# Fitting a nanobody to 3'(2'),5'-bisphosphate nucleotidase

How does a binder grip a surface that mixes exposed backbone, small hydrophobic side chains and charges of both signs? It must replace the hydrogen bonds to water that it displaces and cover nonpolar atoms without stranding a charge. This site on 3'(2'),5'-bisphosphate nucleotidase from Pentapetalae poses that problem to a 123-residue nanobody. Every structure and outcome here is computed, and nothing is measured.

Target sequence: MEPLHRKNKPISWLKSAIPVRVSSVDNPALATFCEPVEKSNSSHSFTAGLAHSVGLRKEPLRVYSMVKYAAIARGDAEIFMKFARTGYKEKIWDHAAGVIIIEKAGGVVTDAGGSRLDFSKGMFLEDLDRGIIACCGAKLHERIVGAVDASWNSSSL

Starting nanobody: QVQLQESGGGLVQAGGSLRLSCTASGRTSSILSMGWFRQAPGKDREFVAAISWYEGKTDNAGSVKGRFTISRDNAKNTVYLQMNSLKPEDTAVYYCAASESYKLGVIRLYDYWGQGTQVTVSS

A model of the two together, with the target as the first chain:
Amino acid sequence: MEPLHRKNKPISWLKSAIPVRVSSVDNPALATFCEPVEKSNSSHSFTAGLAHSVGLRKEPLRVYSMVKYAAIARGDAEIFMKFARTGYKEKIWDHAAGVIIIEKAGGVVTDAGGSRLDFSKGMFLEDLDRGIIACCGAKLHERIVGAVDASWNSSSL
Amino acid sequence: QVQLQESGGGLVQAGGSLRLSCTASGRTSSILSMGWFRQAPGKDREFVAAISWYEGKTDNAGSVKGRFTISRDNAKNTVYLQMNSLKPEDTAVYYCAASESYKLGVIRLYDYWGQGTQVTVSS
Repeated sequence: MEPLHRKNKPISWLKSAIPVRVSSVDNPALATFCEPVEKSNSSHSFTAGLAHSVGLRKEPLRVYSMVKYAAIARGDAEIFMKFARTGYKEKIWDHAAGVIIIEKAGGVVTDAGGSRLDFSKGMFLEDLDRGIIACCGAKLHERIVGAVDASWNSSSL
Repeated sequence: QVQLQESGGGLVQAGGSLRLSCTASGRTSSILSMGWFRQAPGKDREFVAAISWYEGKTDNAGSVKGRFTISRDNAKNTVYLQMNSLKPEDTAVYYCAASESYKLGVIRLYDYWGQGTQVTVSS
């Protein structure tokens, strides 16, 4: 990219086509997580507690479900978390493209127990452990997953 | 699509040491943990030690705790098992395994397996 012009006006692609990219933020204190705005499976107090326990300091970005991986793809958030409510089944088409985006950026997507998602079992992600955690940074991802059990056990009482 | 190659097995006297190596090749970006399992003749395959790929967290079976140390070199896609103070009951085929999960030591979660390397500890 080298869009330098000698005229007094910036090149047009710079203003309207500023490249978006997955964030490279790996420091928990500088990372932003996103979560569903309207479909809490565990209260936002649960995700806030989990975030606090791993050192996240920034306010969450609450988004409609269709925006979730797009927020990460644009660099607006580093982390997506969703914990399924009882009986909810995740559809494979809501996640397949987002997983590709995260993994191409060097990140990881797993269920809350730390296993990668299995897209081979029909329309739904079967055997999903509690929910989905996606992060564009692999080390930060493992840290978040490693903290789930403690937060889950204390909140389920 | 992930291949695992063990090396470093052999014959050693009780009290001795060995270091096993396991190198992963193929689609290694899917790996989230690696570990070692062992199987003595006539017994079930059992967990020995495992390490998570990114944070380097480790877990060891109680029978080898304090004697065996697992470590990794991510640049070489390699894990090592340093086995000290070896006992005749450590005699087994040692298998390297890799998982697409961070859960350490859960045998059913290990998707990829090496062919094994024999460790024999003589009394």

Numbering is sequential along each chain and follows no antibody scheme. Mutations always belong to the binder, and each round modifies the incumbent, the best design so far.

Initially, the binder's CDR1 loop meets target V108 and R116, and CDR2 lies against the helix bearing target E142. CDR3 reaches both that helix and the target loop from G113 to R116.

## 1. Y102N

Binder Y102 packs against target G114, H141, E142 and V145, hydrogen-bonds to H141 and pairs backbones with G114. Does Y102N make the nanobody stick better?

No, predicted binding worsens, and the incumbent stays. The variant has no reliable pose, probably because asparagine is too small to replace the ring's packing.

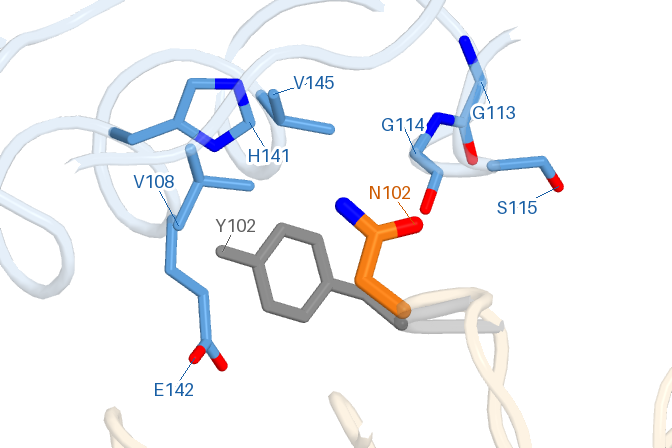
Y102N is overlaid on the earlier pose near target G114, H141 and V145, with the old side chain gray, the new one orange and target residues blue. Each close-up shows one of several predicted models, with close polar atoms joined by dashes; the text counts only contacts that most of the models share.

## 2. E100N and Y102N

Binder E100 rests against target R116, their backbones hydrogen-bonded, while binder Y102 spans the target's loop and helix. Does combining E100N with Y102N enhance binding?

No, it reduces predicted binding, and both are dropped. No dependable pose emerges. E100N fails to rescue Y102N, but its own effect is unknown.

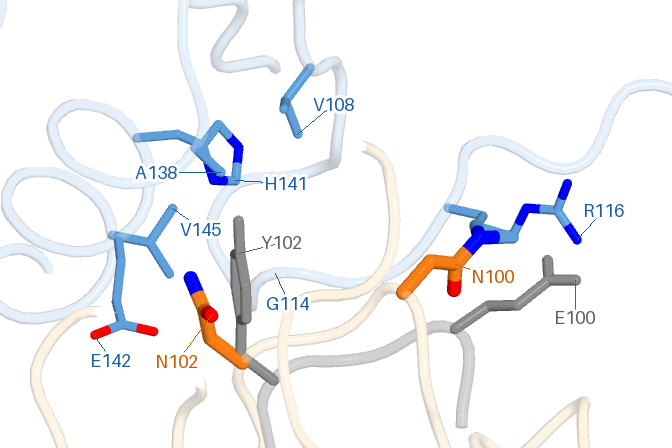
E100N and Y102N appear with target G114, R116, H141 and E142.

## 3. S30R and I107E

Binder S30 makes a backbone hydrogen bond to target R116, while binder I107 in CDR3 has no steady contact. How does S30R with I107E compare with the incumbent?

It is predicted to outperform it, and both mutations carry forward. R30 keeps the hydrogen bond, packs against target R116 and forms a salt bridge with target E103, plausibly outweighing repulsion between the arginines. Binder E107 gains no steady contact, but neither mutation is tested alone, so the credit cannot be assigned.

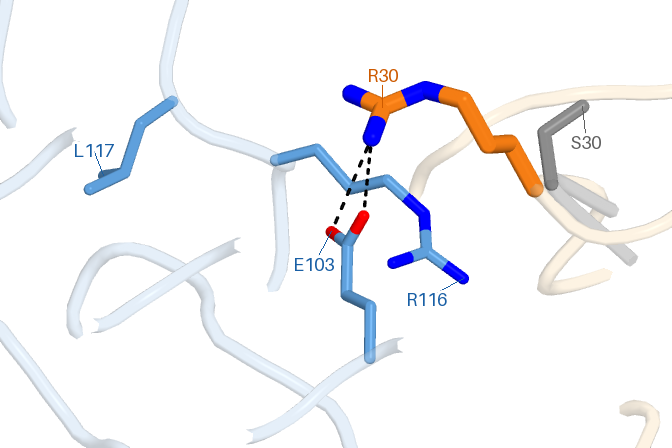
S30R is shown with target E103, R116 and L117.

## 4. G105R

Binder G105 in CDR3 has no lasting target contact. Does G105R give the target a stronger partner?

No, a weaker one is predicted, so glycine stays. Arginine finds no steady contact, and the backbone bond between binder E100 and target R116 disappears. Glycine may permit a loop shape that supports this bond.

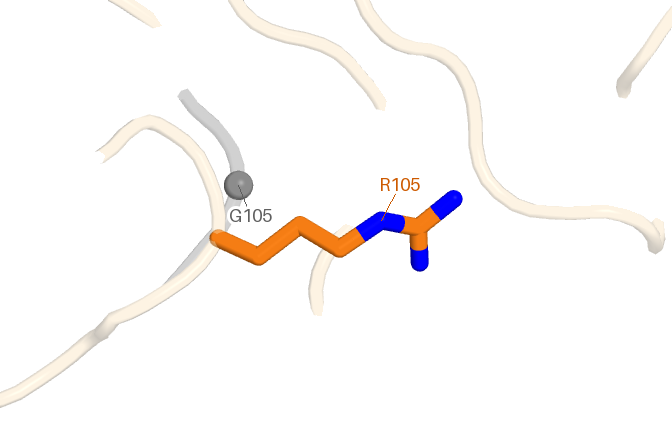
G105R is shown with no target residue close enough to draw.

## 5. E55R

Binder E55 in CDR2 lies against target K139 and E142, with a backbone hydrogen bond to the latter. What does E55R do to the strength of the complex?

It weakens the modelled complex and is discarded. R55 keeps the bond and touches target E142 and R143, but brings like charge near R143. Repulsion may shift the loops, since binder L32 loses contact with target V108 and binder Y54 loses its bond to target E142.

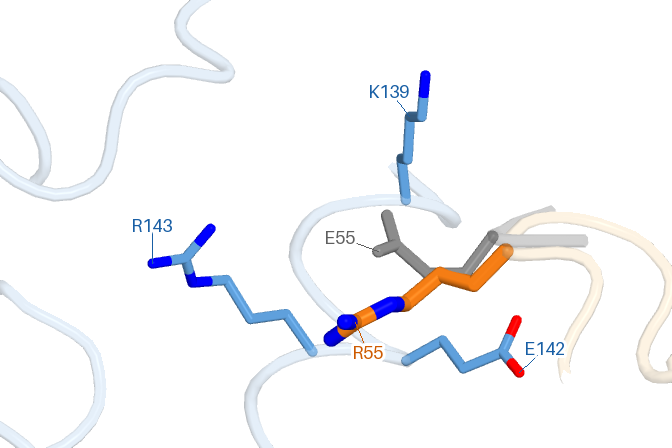
E55R appears beside target K139, E142 and R143.

## 6. S29R

Binder S29 in CDR1 forms a backbone hydrogen bond to target R116. Does S29R make a weaker binder?

Yes, a far weaker one by prediction, so serine remains. The variant cannot be placed with confidence. Although the bond uses backbone, a bulky side chain may prevent the close approach it requires.

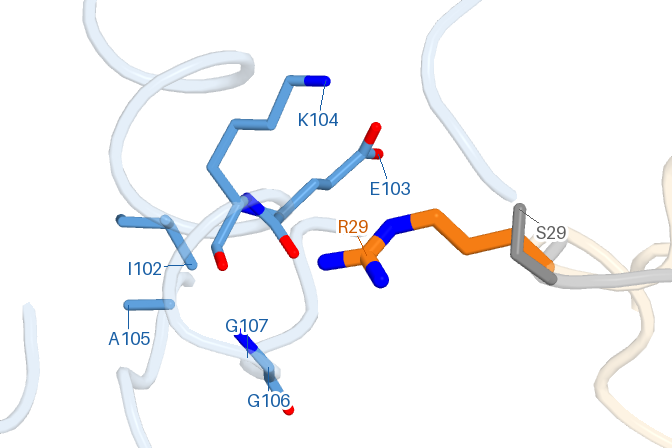
S29R is overlaid on the earlier pose beside target residues I102 to G107.

## 7. L32I

Binder L32 in CDR1 nestles against target V108 and R116. Does L32I improve the grip?

No, predicted binding is far worse, with no reliable pose, and leucine is kept. Isoleucine is similarly hydrophobic but branches nearer the backbone, which suggests that shape matters here.

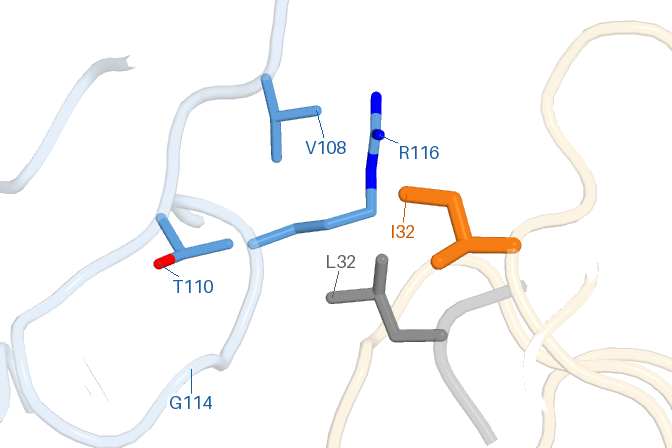
L32I is shown with target V108, T110, G114 and R116.

## 8. Y102E

The ring of binder Y102 lies between target G114 and the helix carrying target H141, E142 and V145. Does Y102E enhance binding?

No, it sharply reduces predicted binding and is rejected. No convincing pose is found. Glutamate, like asparagine, probably forfeits the ring's packing, and it may also repel target E142.

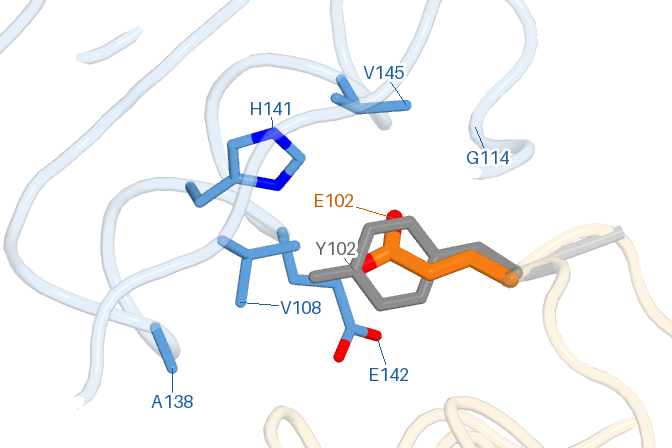
Y102E is overlaid on the earlier pose near target H141, E142 and V145.

## 9. E55D and Y102T

Binder E55 touches target K139 and E142, and binder Y102 meets the same helix. How does E55D with Y102T compare with the incumbent?

It is expected to underperform by a wide margin, and neither mutation survives. Both side chains shorten, and the pose becomes uncertain. Losing the ring would fit earlier rounds, but E55D may contribute too.

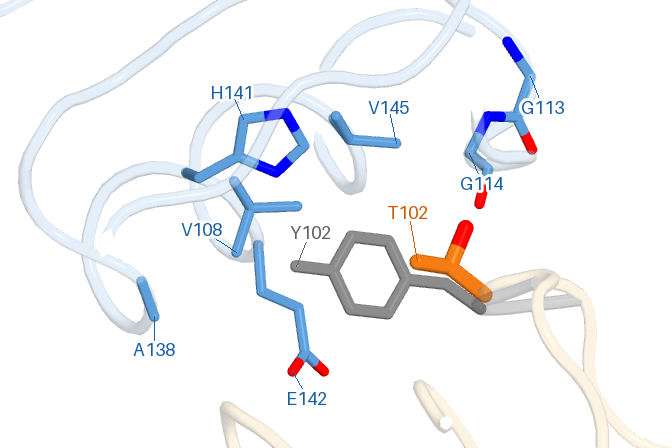
Y102T is overlaid on the earlier pose near target G114, H141 and V145.

## 10. D111R

Binder D111 in CDR3 makes no steady target contact. Does D111R give the target a stronger partner?

Yes, a stronger one is predicted, and it becomes the incumbent. R111 also lacks steady contacts, so direct interactions do not explain the gain. Altered loop shape or overall charge might.

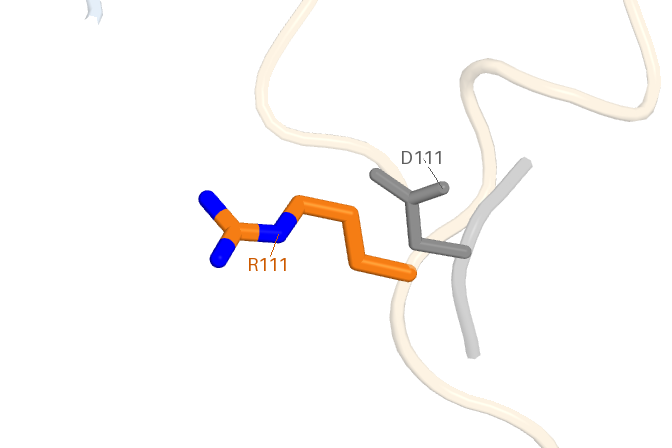
D111R is shown with no target residue within drawing range.

## 11. S101H

Binder S101 in CDR3 sits against target S115 and hydrogen-bonds to it. What does S101H do to the complex?

It greatly weakens predicted binding, so serine stays. No trustworthy pose remains, perhaps because an imidazole ring cannot fit where a small hydroxyl meets the target loop.

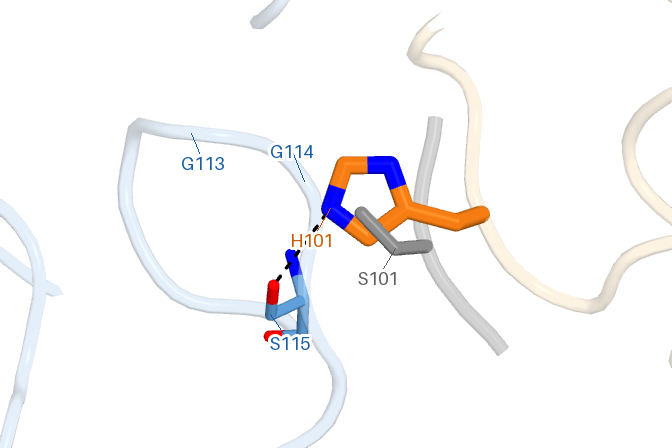
S101H appears beside target G113, G114 and S115.

## 12. E55L

In the present incumbent, binder E55 touches target E142 and makes a backbone hydrogen bond to it. Does E55L make a weaker binder?

No, it is predicted to be stronger, and it carries forward. L55 retains the bond and packs against target K139, E142 and R143. Leucine probably covers the hydrocarbon stems of these charged residues, avoiding the repulsion that glutamate could meet from E142 or arginine from R143.

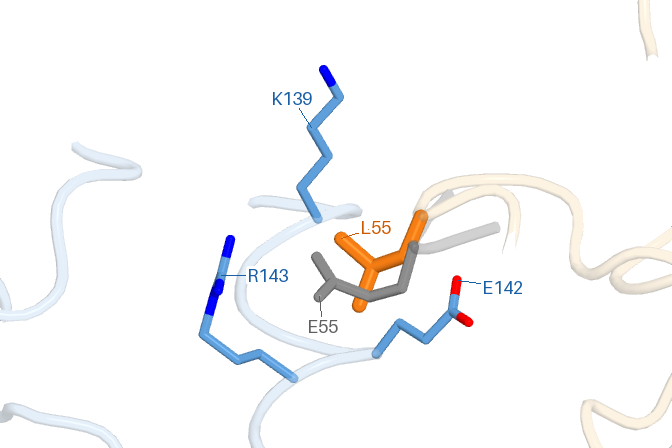
E55L is shown with target K139, E142 and R143.

## 13. Y54F

Binder Y54 in CDR2 contacts target V108, A138 and K139, with a backbone hydrogen bond to target E142. Does Y54F make the nanobody stick better?

No, predicted binding stays roughly where it is, and the incumbent keeps tyrosine. F54 preserves all those contacts, suggesting that the hydroxyl contributes little.

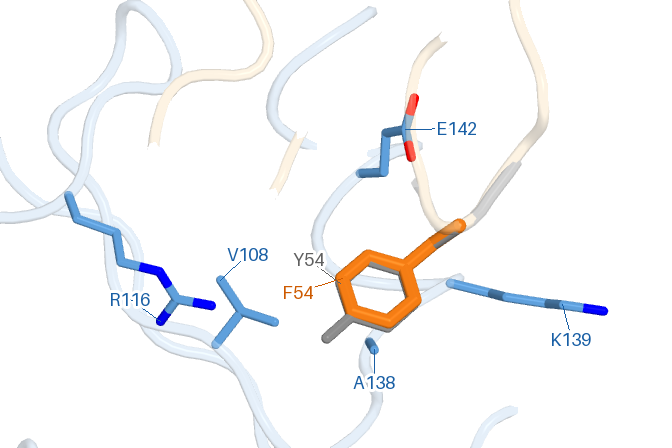
Y54F appears with target V108, A138, K139 and E142.

## 14. I31E

Binder I31 in CDR1 only grazes target R116. Does I31E enhance binding?

No, computed binding falls steeply, and isoleucine stays. E31 still just brushes target R116, forming no salt bridge, while binder Y54 loses its backbone bond to target E142. Isoleucine may help organize the binder's loops, though the contacts hardly explain so large a loss.

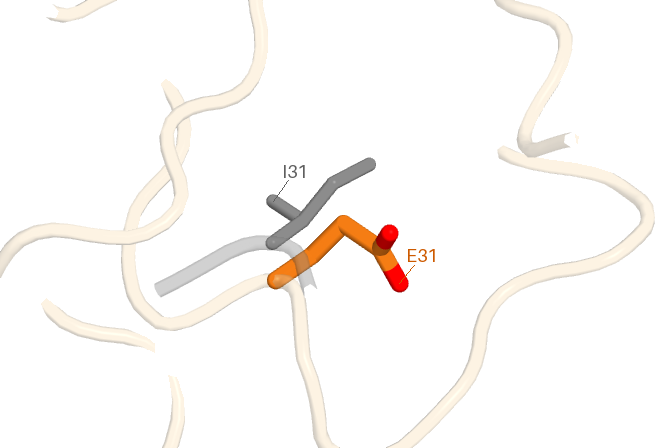
I31E is shown with no target residue near enough to include.

## 15. Y54L

Binder Y54 covers target V108, A138 and K139 and bonds through its backbone to target E142. How does Y54L compare with the incumbent?

It is predicted to fall far short, lacks a reliable pose and is set aside. Since phenylalanine is tolerated, this position probably needs a flat aromatic face, which leucine cannot supply.

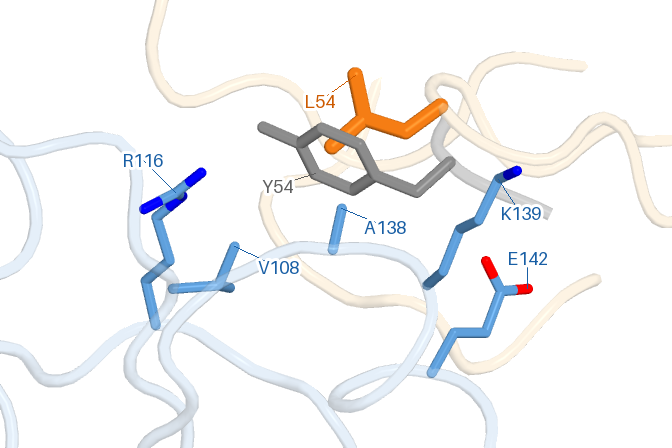
Y54L is shown with target V108, A138, K139 and E142.

## 16. M34S

Binder M34 in CDR1 has no persistent target contact. Does M34S give the target a stronger partner?

No, a roughly equivalent one is predicted, so methionine stays. S34 makes no steady contact either. Binder R30 stops packing against target R116, apparently at little cost.

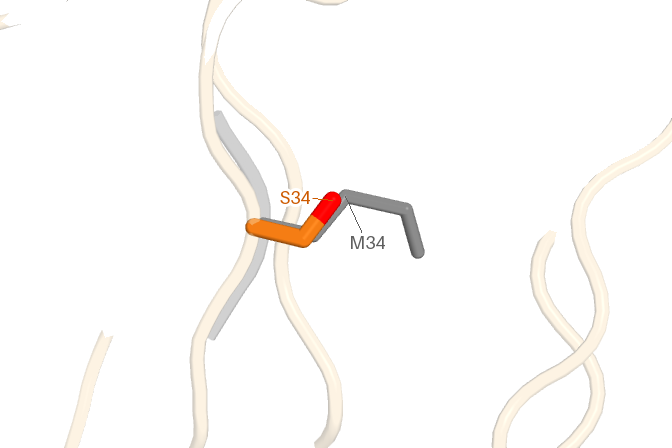
M34S is shown with no target residue close enough to draw.

## What this target wants from a binder

The best design carries S30R, E55L, I107E and D111R. It is predicted to bind far better than the starting nanobody, with moderate confidence in the modelled interface.

Final sequence: QVQLQESGGGLVQAGGSLRLSCTASGRTSRILSMGWFRQAPGKDREFVAAISWYLGKTDNAGSVKGRFTISRDNAKNTVYLQMNSLKPEDTAVYYCAASESYKLGVERLYRYWGQGTQVTVSS

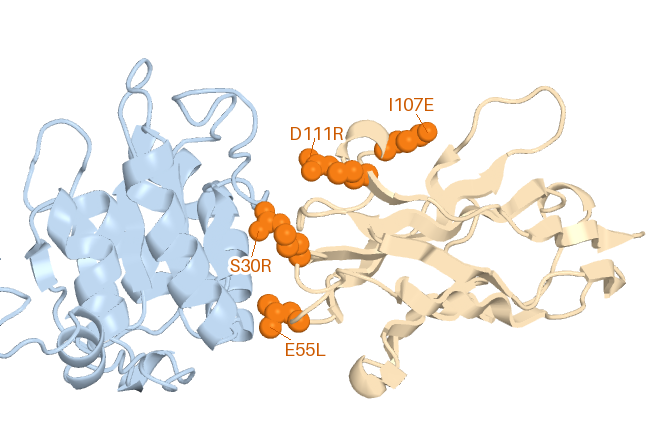
The final complex shows the target in pale blue and the binder in pale orange, with side chains that differ from the start as orange spheres.

Along the target loop, the predictions favor backbone hydrogen bonds and a close fit. Binder S29, R30 and E100 bond to target R116, binder S101 bonds to target S115, and binder L32 covers target V108. Small serines suit positions 29 and 101, and leucine's shape suits 32. Positive side chains add salt bridges, from binder R30 to target E103 and binder K103 to target D129, although R30 is introduced only alongside E107 and K103 is never varied.

Along the target helix, where binder S52 hydrogen-bonds to target E142, the predictions favor tyrosine at binder position 102, an aromatic ring at 54 and leucine at 55. Away from close contact, they favor keeping binder I31 and G105 and placing arginine at 111.

The binder changes they disfavor are removing either ring, enlarging S29 or S101, moving the branch of L32 and placing a charge at 55. Even this heavily charged helix appears to reward nonpolar packing.